The starting design was a 63-residue minibinder aimed at an acyl-homoserine-lactone synthase from Pseudomonadota.

Target: MNIVTGTADTLPAGLLFDMAHYRYRVFVERLGWQLQHHGRLELDQFDRRDTLYVIARQRGGELRGVARLLPTDQPYLLATAFAQLLPGRPLPRSPEIWELSRFAAVDLDASGREGTRFGASEVALALLRGAMQLAAQRGARALVTASPIGIERLLRIAGIAASRMAPPVAIGGHRMFACRIELSSTRPAPASASGGDGGTLAPLSRAVPVRPRSPRRRSCSPISV

Starting design: MSSDDKEKELFSLLEKLLSGKSNDKSLFDEFLKKFDNEDITFSDELVDMLYAFMFFLFPPFFF

The predicted pose of the binder on its target:
Amino acid sequence: MNIVTGTADTLPAGLLFDMAHYRYRVFVERLGWQLQHHGRLELDQFDRRDTLYVIARQRGGELRGVARLLPTDQPYLLATAFAQLLPGRPLPRSPEIWELSRFAAVDLDASGREGTRFGASEVALALLRGAMQLAAQRGARALVTASPIGIERLLRIAGIAASRMAPPVAIGGHRMFACRIELSSTRPAPASASGGDGGTLAPLSRAVPVRPRSPRRRSCSPISV
Amino acid sequence: MSSDDKEKELFSLLEKLLSGKSNDKSLFDEFLKKFDNEDITFSDELVDMLYAFMFFLFPPFFF
Repeated sequence: MNIVTGTADTLPAGLLFDMAHYRYRVFVERLGWQLQHHGRLELDQFDRRDTLYVIARQRGGELRGVARLLPTDQPYLLATAFAQLLPGRPLPRSPEIWELSRFAAVDLDASGREGTRFGASEVALALLRGAMQLAAQRGARALVTASPIGIERLLRIAGIAASRMAPPVAIGGHRMFACRIELSSTRPAPASASGGDGGTLAPLSRAVPVRPRSPRRRSCSPISV
Repeated sequence: MSSDDKEKELFSLLEKLLSGKSNDKSLFDEFLKKFDNEDITFSDELVDMLYAFMFFLFPPFFF
């Protein structure tokens, strides 16, 4: 299983369409979300030339997961469709803050194909940490999401520092919140080092699903809410 | 109802969603209500499956 990253212009040929089809199969077919789609391809107005994708791929090309990163200094989903999650508060707008969306690590073949070396949760965590690493390489200090409140518990179990940017809001009968995920306290990678990397991120070497270590440390990034 | 029984219900809903056979909005809404219920203790097995649906977009207004 390999993690591939890039934009529409830097991904290997055909991979963008494979990703859009995987999104359709997960979000439209399996989850029944009523999303804009073009035949069997799920894309929206935020799938732009500056959009970054993180894609988990099986040997032989089969997709096992996807994630999307949007810079907050351009239009993004939370600010456009979920601004009610930050009522009377500044919407993030910074090259140091990116939005994570369209995340899934579903094994669509229903076989044991998630790889016995990683287990089911290891693909999802490799994707999430890969997205965090890619954003940090682009200078981000935080990710933001629009999520159901249950995501908080999954992030906590994974040992990922996250906070509520505002109190949760009921949307369609469900409690939603704007989540801020803190990236590593290490400095961002230099911007020039990101070029030409349509390739594979280094695999996460540890068995991350081993329980979250010690109680969450509050890591306060500069206030950018 | 015990936390163990509530977890079994959540596990069952997740399996139905993953199968794709009973795909409708009400199944997803029921899943999400239980997923958000803080009284339910997640077993390691359930957490493993839930990470596959670690979606950072929930579009209740997209239909």

The binder's second helix lay against target P148 to L154 and H174, while its third reached target S121, L125 and I157. A greasy tail followed, with binder F56 among target L100, F103, L128 and I151. Every structure and binding outcome here was computed, and none was measured. Each trial mutated the incumbent, the best binder so far.

In trial 1, F53L appeared to impair predicted binding severely. Binder F53, in the third helix, had rested on target L31 and V106, and the variant could not be placed reliably. Leucine is also hydrophobic, so the site probably needed the ring's reach or flat face.

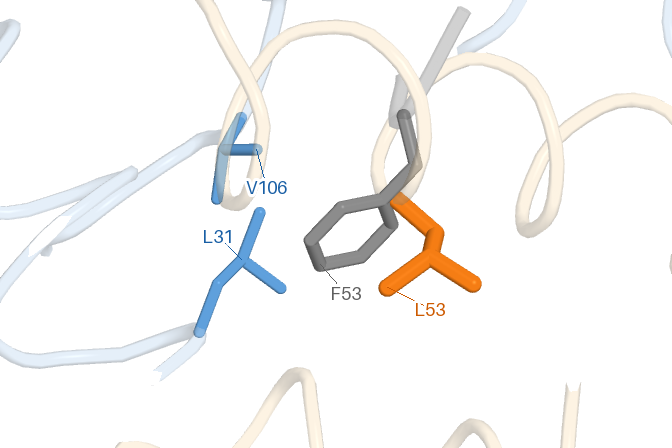
F53L is overlaid on the earlier pose near target L31 and V106, with the old side chain gray, the new one orange and target residues blue. Each close-up shows one of several predicted models, with close polar atoms joined by dashes; the text follows the consensus of the predictions, so the two can differ.

Trial 2 assessed D36N+F58I, and the binder outperformed the incumbent in prediction. Binder D36 had hydrogen-bonded to the backbone of target G150; N36 also reached the backbones of I149 and R175, plausibly because an amide can both donate and accept. Binder position 58 moved from target P148, H174 and M176 to F82. Either change could have supplied the gain, and both were carried forward.

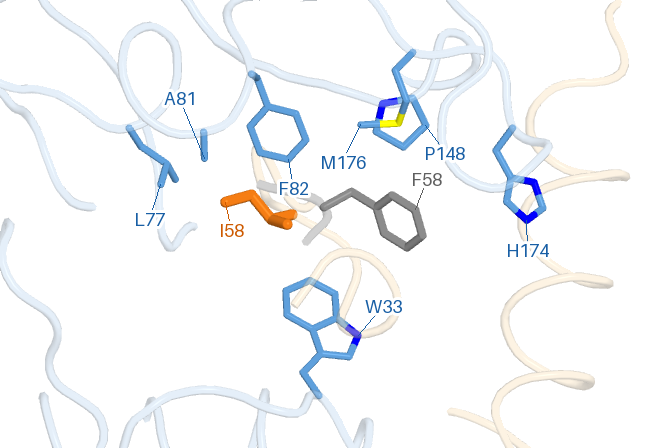
F58I is shown with target residues including F82, P148, H174 and M176.

With G20A+A52F+F61Y in trial 3, predicted affinity fell sharply, and no dependable pose emerged. Binder G20 had grazed target R30, binder A52 had lightly met target A105, V106, A120 and A124, and binder F61 had leaned on target H174. A ring at 52 may have crowded its site, though the other mutations could have contributed.

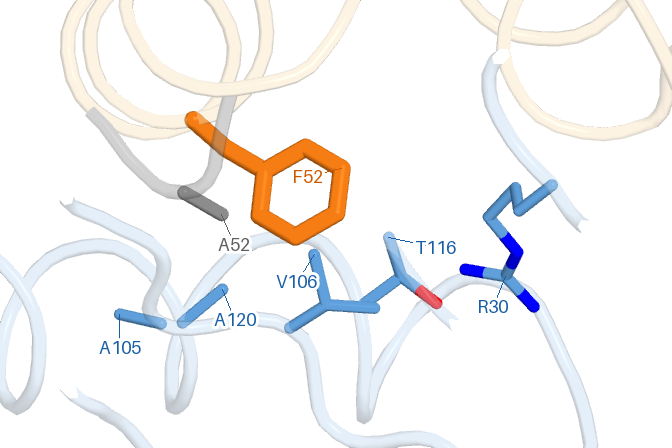
A52F is shown near target A105, V106 and A120.

For the binder carrying D48F+M49E+P59F in trial 4, modelled association was strongly disfavored relative to the incumbent. Binder F48 touched target F118 and S121 but gave up the hydrogen bond to S121. Binder E49 lay against target R117, as methionine had, and binder F59 found target H174 and M176. The added packing may not have repaid the lost hydrogen bond and binder F56's separation from target L128.

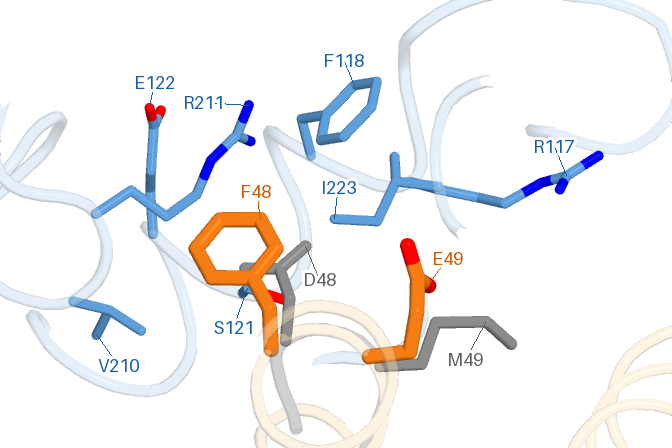
D48F and M49E are shown near target R117, F118 and S121, with the old binder overlaid on the new pose.

In trial 5, E38P appeared to have essentially no effect on predicted binding and was not kept. Binder E38, in a loop, had formed a salt bridge with target R164 while sitting near the like-charged E152. Proline merely brushed target R153, so losing an attraction and a repulsion together may have evened out.

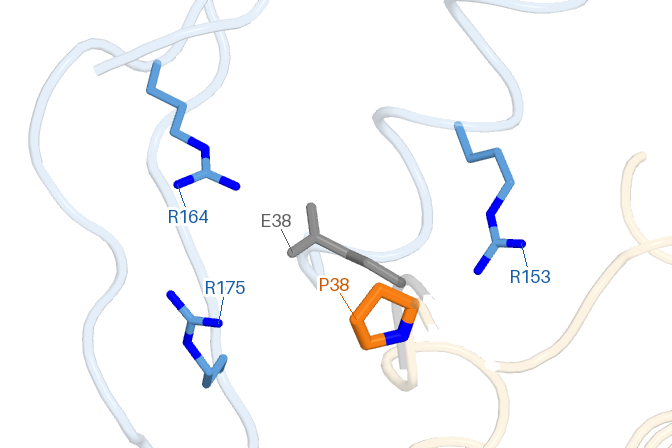
E38P is shown with target R153, R164 and R175.

Trial 6 assessed F35L+I40L+M49K, which underperformed the incumbent in prediction. At binder position 35, leucine retained target G150 and I151 but lost P148 and L154, suggesting it covered that patch less well. Binder L40 preserved the backbone hydrogen bond to target R153. Binder position 49 shifted from target R117 to F118, perhaps through charge repulsion.

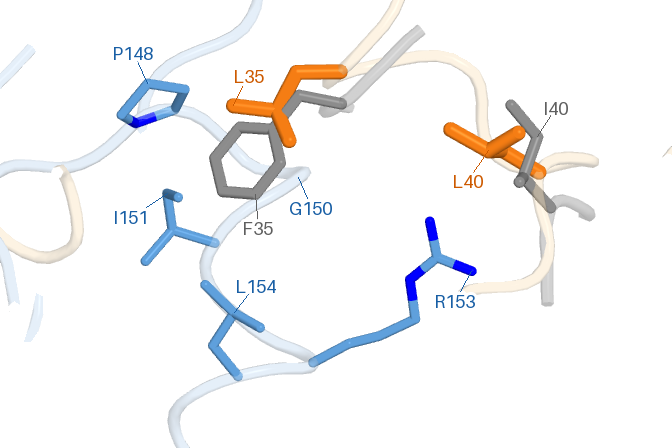
F35L and I40L are shown with target P148, G150, I151, R153 and L154.

When K33R was introduced in trial 7, predicted affinity held, and the incumbent stayed. Both lysine and arginine only skimmed target H174 from the binder's second helix, as expected of a peripheral position. Binder E15 lost its salt bridge with target R117 at no evident cost.

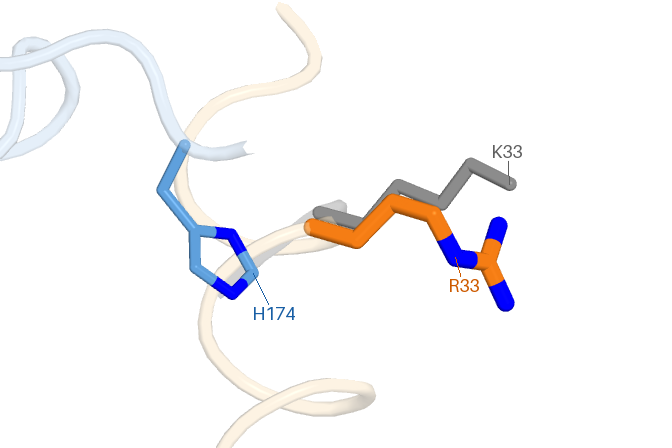
K33R is shown beside target H174.

With D29E+E38G+M54L in trial 8, computed association was heavily disfavored, leaving no trustworthy pose. Binder D29 had hydrogen-bonded to target H174, binder E38 had paired with target R164, and binder M54 had nestled against target F103, I151 and L154. Since proline had been tolerated at 38, the lost salt bridge alone seemed an unlikely cause. A longer acid, a looser loop or a branched side chain might each have spoiled the fit.

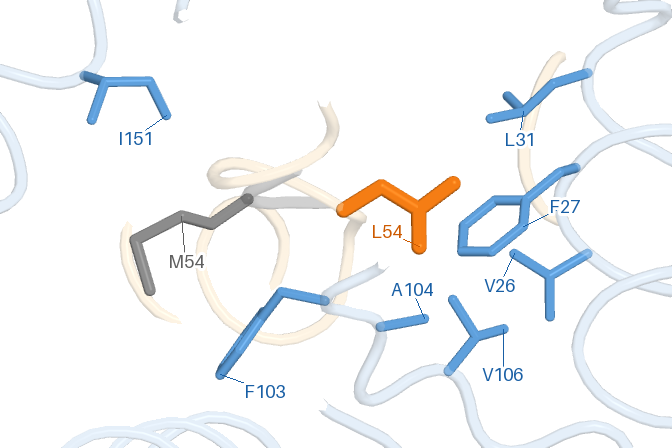
M54L is shown among target residues including L31, F103 and I151.

In trial 9, E15A+L32M+F42W appeared to leave predicted binding unchanged, and none was retained. Binder W42 extended from target R153 onto G150, L154 and I157, and binder M32 kept leucine's contacts with target P148 and H174. Binder A15 could not form the salt bridge with target R117, and binder N37 lost its backbone hydrogen bond to target R153. Gains and losses may have cancelled.

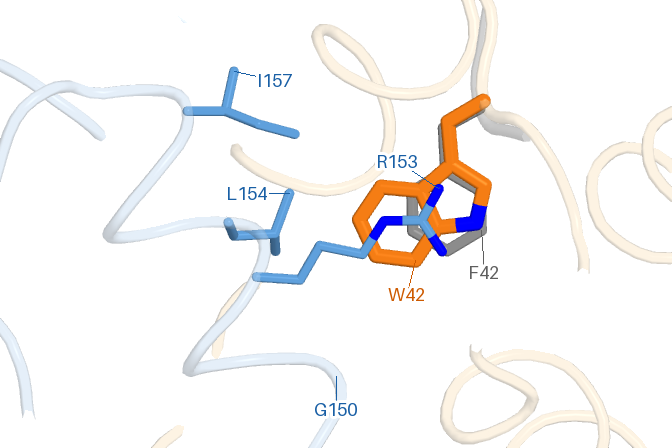
F42W is shown with target G150, R153, L154 and I157.

Trial 10 assessed Y51E+I58L+P59Y, which was predicted to underperform the incumbent by far and had no convincing placement. Binder Y51 had lain on target S121, L125, L154 and A158, a largely nonpolar surface where a charge would probably be costly. The other mutations altered the tail beside target F82 and W33 and may have shared the blame.

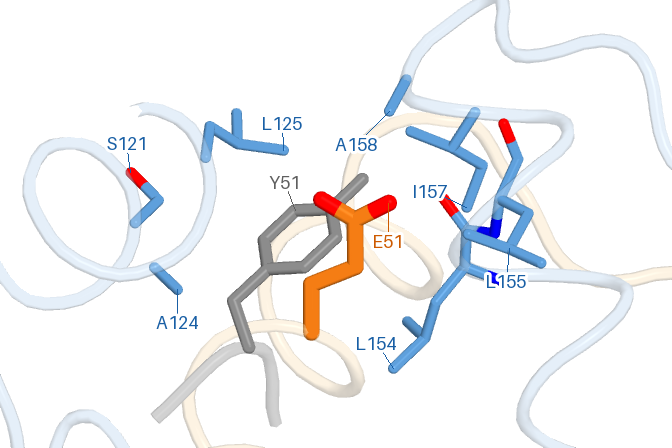
Y51E is overlaid on the earlier pose near target S121, L125, L154 and A158.

With D29F+D48N+F56R in trial 11, predicted affinity dropped steeply, and the pose became uncertain. The two binder aspartates had hydrogen-bonded to target H174 and S121, respectively. Binder F56 had filled a pocket lined by target L100, F103, L128, T145, I151 and L155. Charged arginine would suit that lining poorly, making it a likely but unproven culprit.

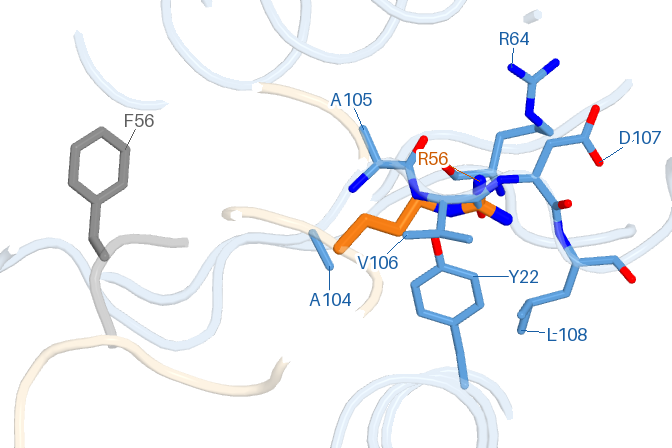
F56R is overlaid on the earlier pose, with target residues including Y22, R64 and V106.

For the binder carrying F35L+P60K in trial 12, modelled association was strongly disfavored, with no reliable pose. F35L again removed the ring from target P148, G150, I151 and L154, while P60K replaced a rigid residue on target W33 with a flexible, charged one. The decline exceeded that of trial 6, but different accompanying mutations prevented pinning it on P60K.

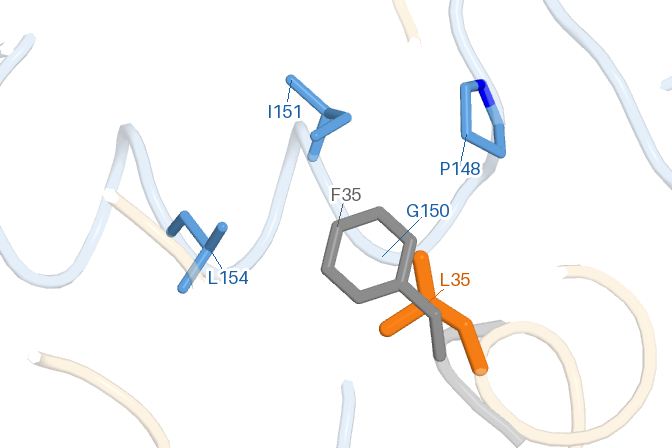
F35L is shown with target P148, G150, I151 and L154.

In trial 13, F42W alone appeared to improve predicted binding and joined the incumbent. In this binder loop, phenylalanine had touched only target R153, whereas tryptophan also covered L154 and I157. The larger ring probably buried more of that helix's nonpolar face. By implication, E15A, L32M or both had offset this benefit in trial 9.

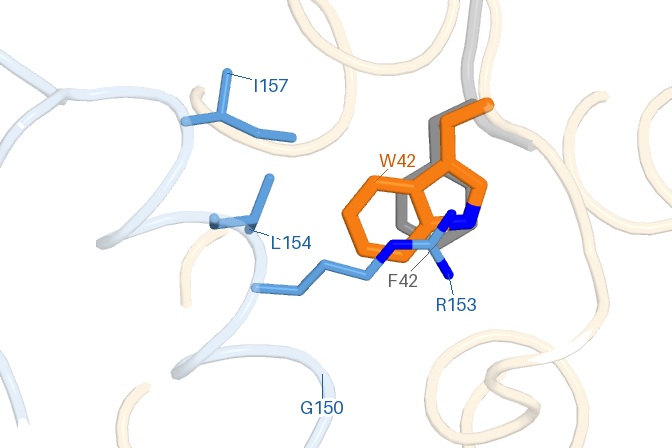
F42W is shown against target G150, R153, L154 and I157.

Trial 14 assessed K25R, which performed like the incumbent in prediction and was set aside. Binder K25 had no consistent partner, while arginine touched and hydrogen-bonded to target Q34. Such a bond at the rim may gain little over bonding to water.

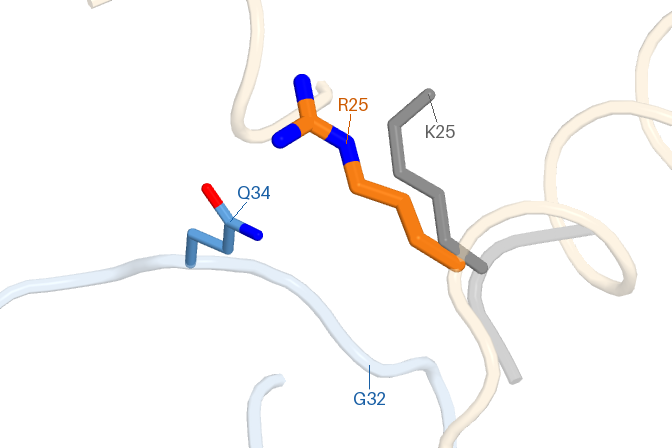
K25R is shown with target G32 and Q34.

When L32Q+I40Q+I58Y was introduced in trial 15, predicted affinity fell a long way, and the binder could not be positioned with confidence. Binder L32 had sat on target P148 and H174, binder I40 had made a backbone hydrogen bond to target R153, and binder I58 had by then settled against target A146. Polar groups at formerly nonpolar positions could have weakened packing or the binder's own fold.

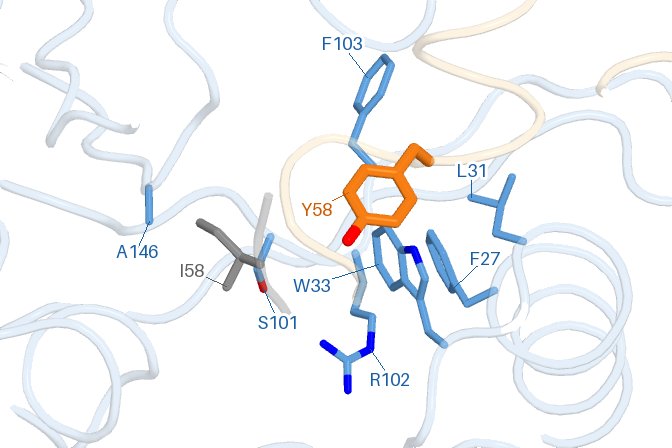
I58Y is overlaid on the earlier pose near target W33, R102, F103 and A146.

For the binder carrying Y51F+L57E+F63Q in trial 16, computed association was favored over the incumbent, and all three were carried forward. Binder F51 gave up tyrosine's hydrogen bonds to the backbones of target L154 and A158 but kept its packing and added I157. Binder position 57 traded a backbone hydrogen bond with target A146 for packing on W33, L77 and R102, plus a salt bridge and a hydrogen bond to R102. Binder Q63 stayed on target F82. The charge pair was an attractive explanation, though it was never tested separately.

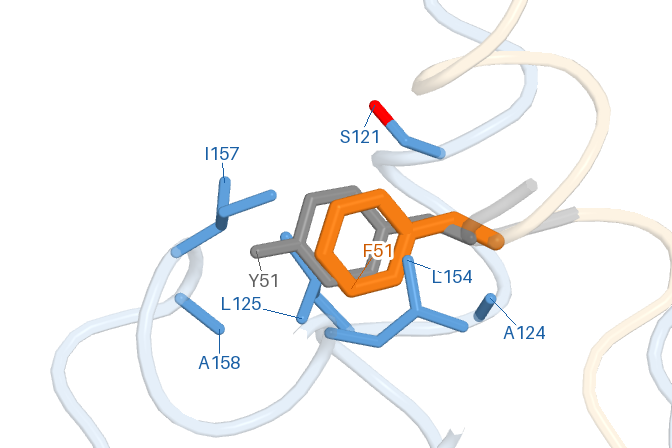
Y51F is shown with target S121, A124, L125, L154, I157 and A158.

In trial 17, F35W+I40A+L50F appeared to impair predicted binding severely, yielding no credible pose. Binder F35 and L50 had both rested on target L154, so enlarging them together may have overcrowded it. Alanine could in principle have preserved binder I40's backbone bond to target R153, but would have offered less packing.

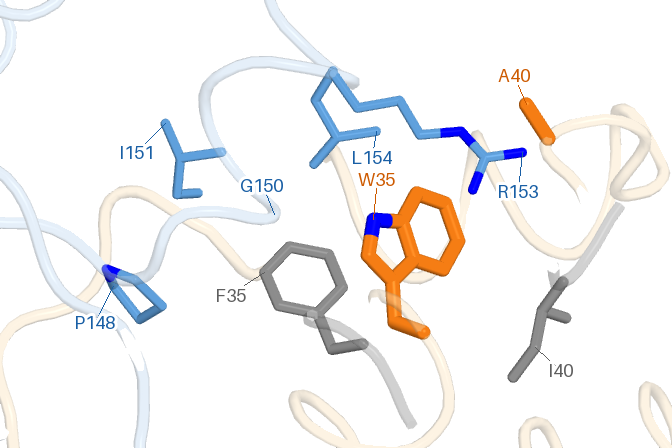
F35W and I40A are overlaid on the earlier pose near target P148, G150, I151, R153 and L154.

The best design overall came from trial 16 and carried D36N+F42W+Y51F+L57E+F58I+F63Q. It had a confidently modelled interface and was predicted to bind far better than the start.

Final design: MSSDDKEKELFSLLEKLLSGKSNDKSLFDEFLKKFNNEDITWSDELVDMLFAFMFFEIPPFFQ

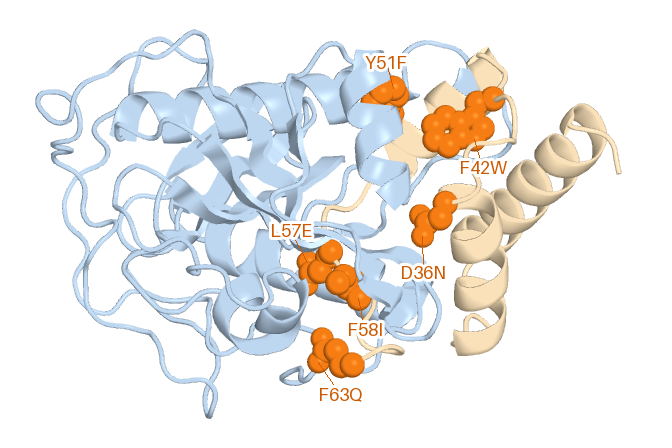
The final complex is shown with the target pale blue, the binder pale orange and the side chains that differ from the start as orange spheres.

For this target, the predictions favored broad nonpolar coverage, supported by a few well-placed polar groups. The clearest evidence came from single mutations: binder position 53 needed phenylalanine rather than leucine against target L31, and position 42 did better with tryptophan across target R153, L154 and I157.

Combined mutations suggested, less firmly, phenylalanine at binder 35 and 51 around target L154, and at binder 56 in the pocket by target F103 and L128. They also favored asparagine at binder 36 for the backbone around target G150, glutamate at binder 57 for target R102, isoleucine at binder 58, and keeping binder D29 and D48 for target H174 and S121. Binder positions 25, 33 and 38 accepted some substitutions without benefit. The predictions argued against charges at binder 51 and 56, extra bulk at 50 and 52, and resizing the ring at 35.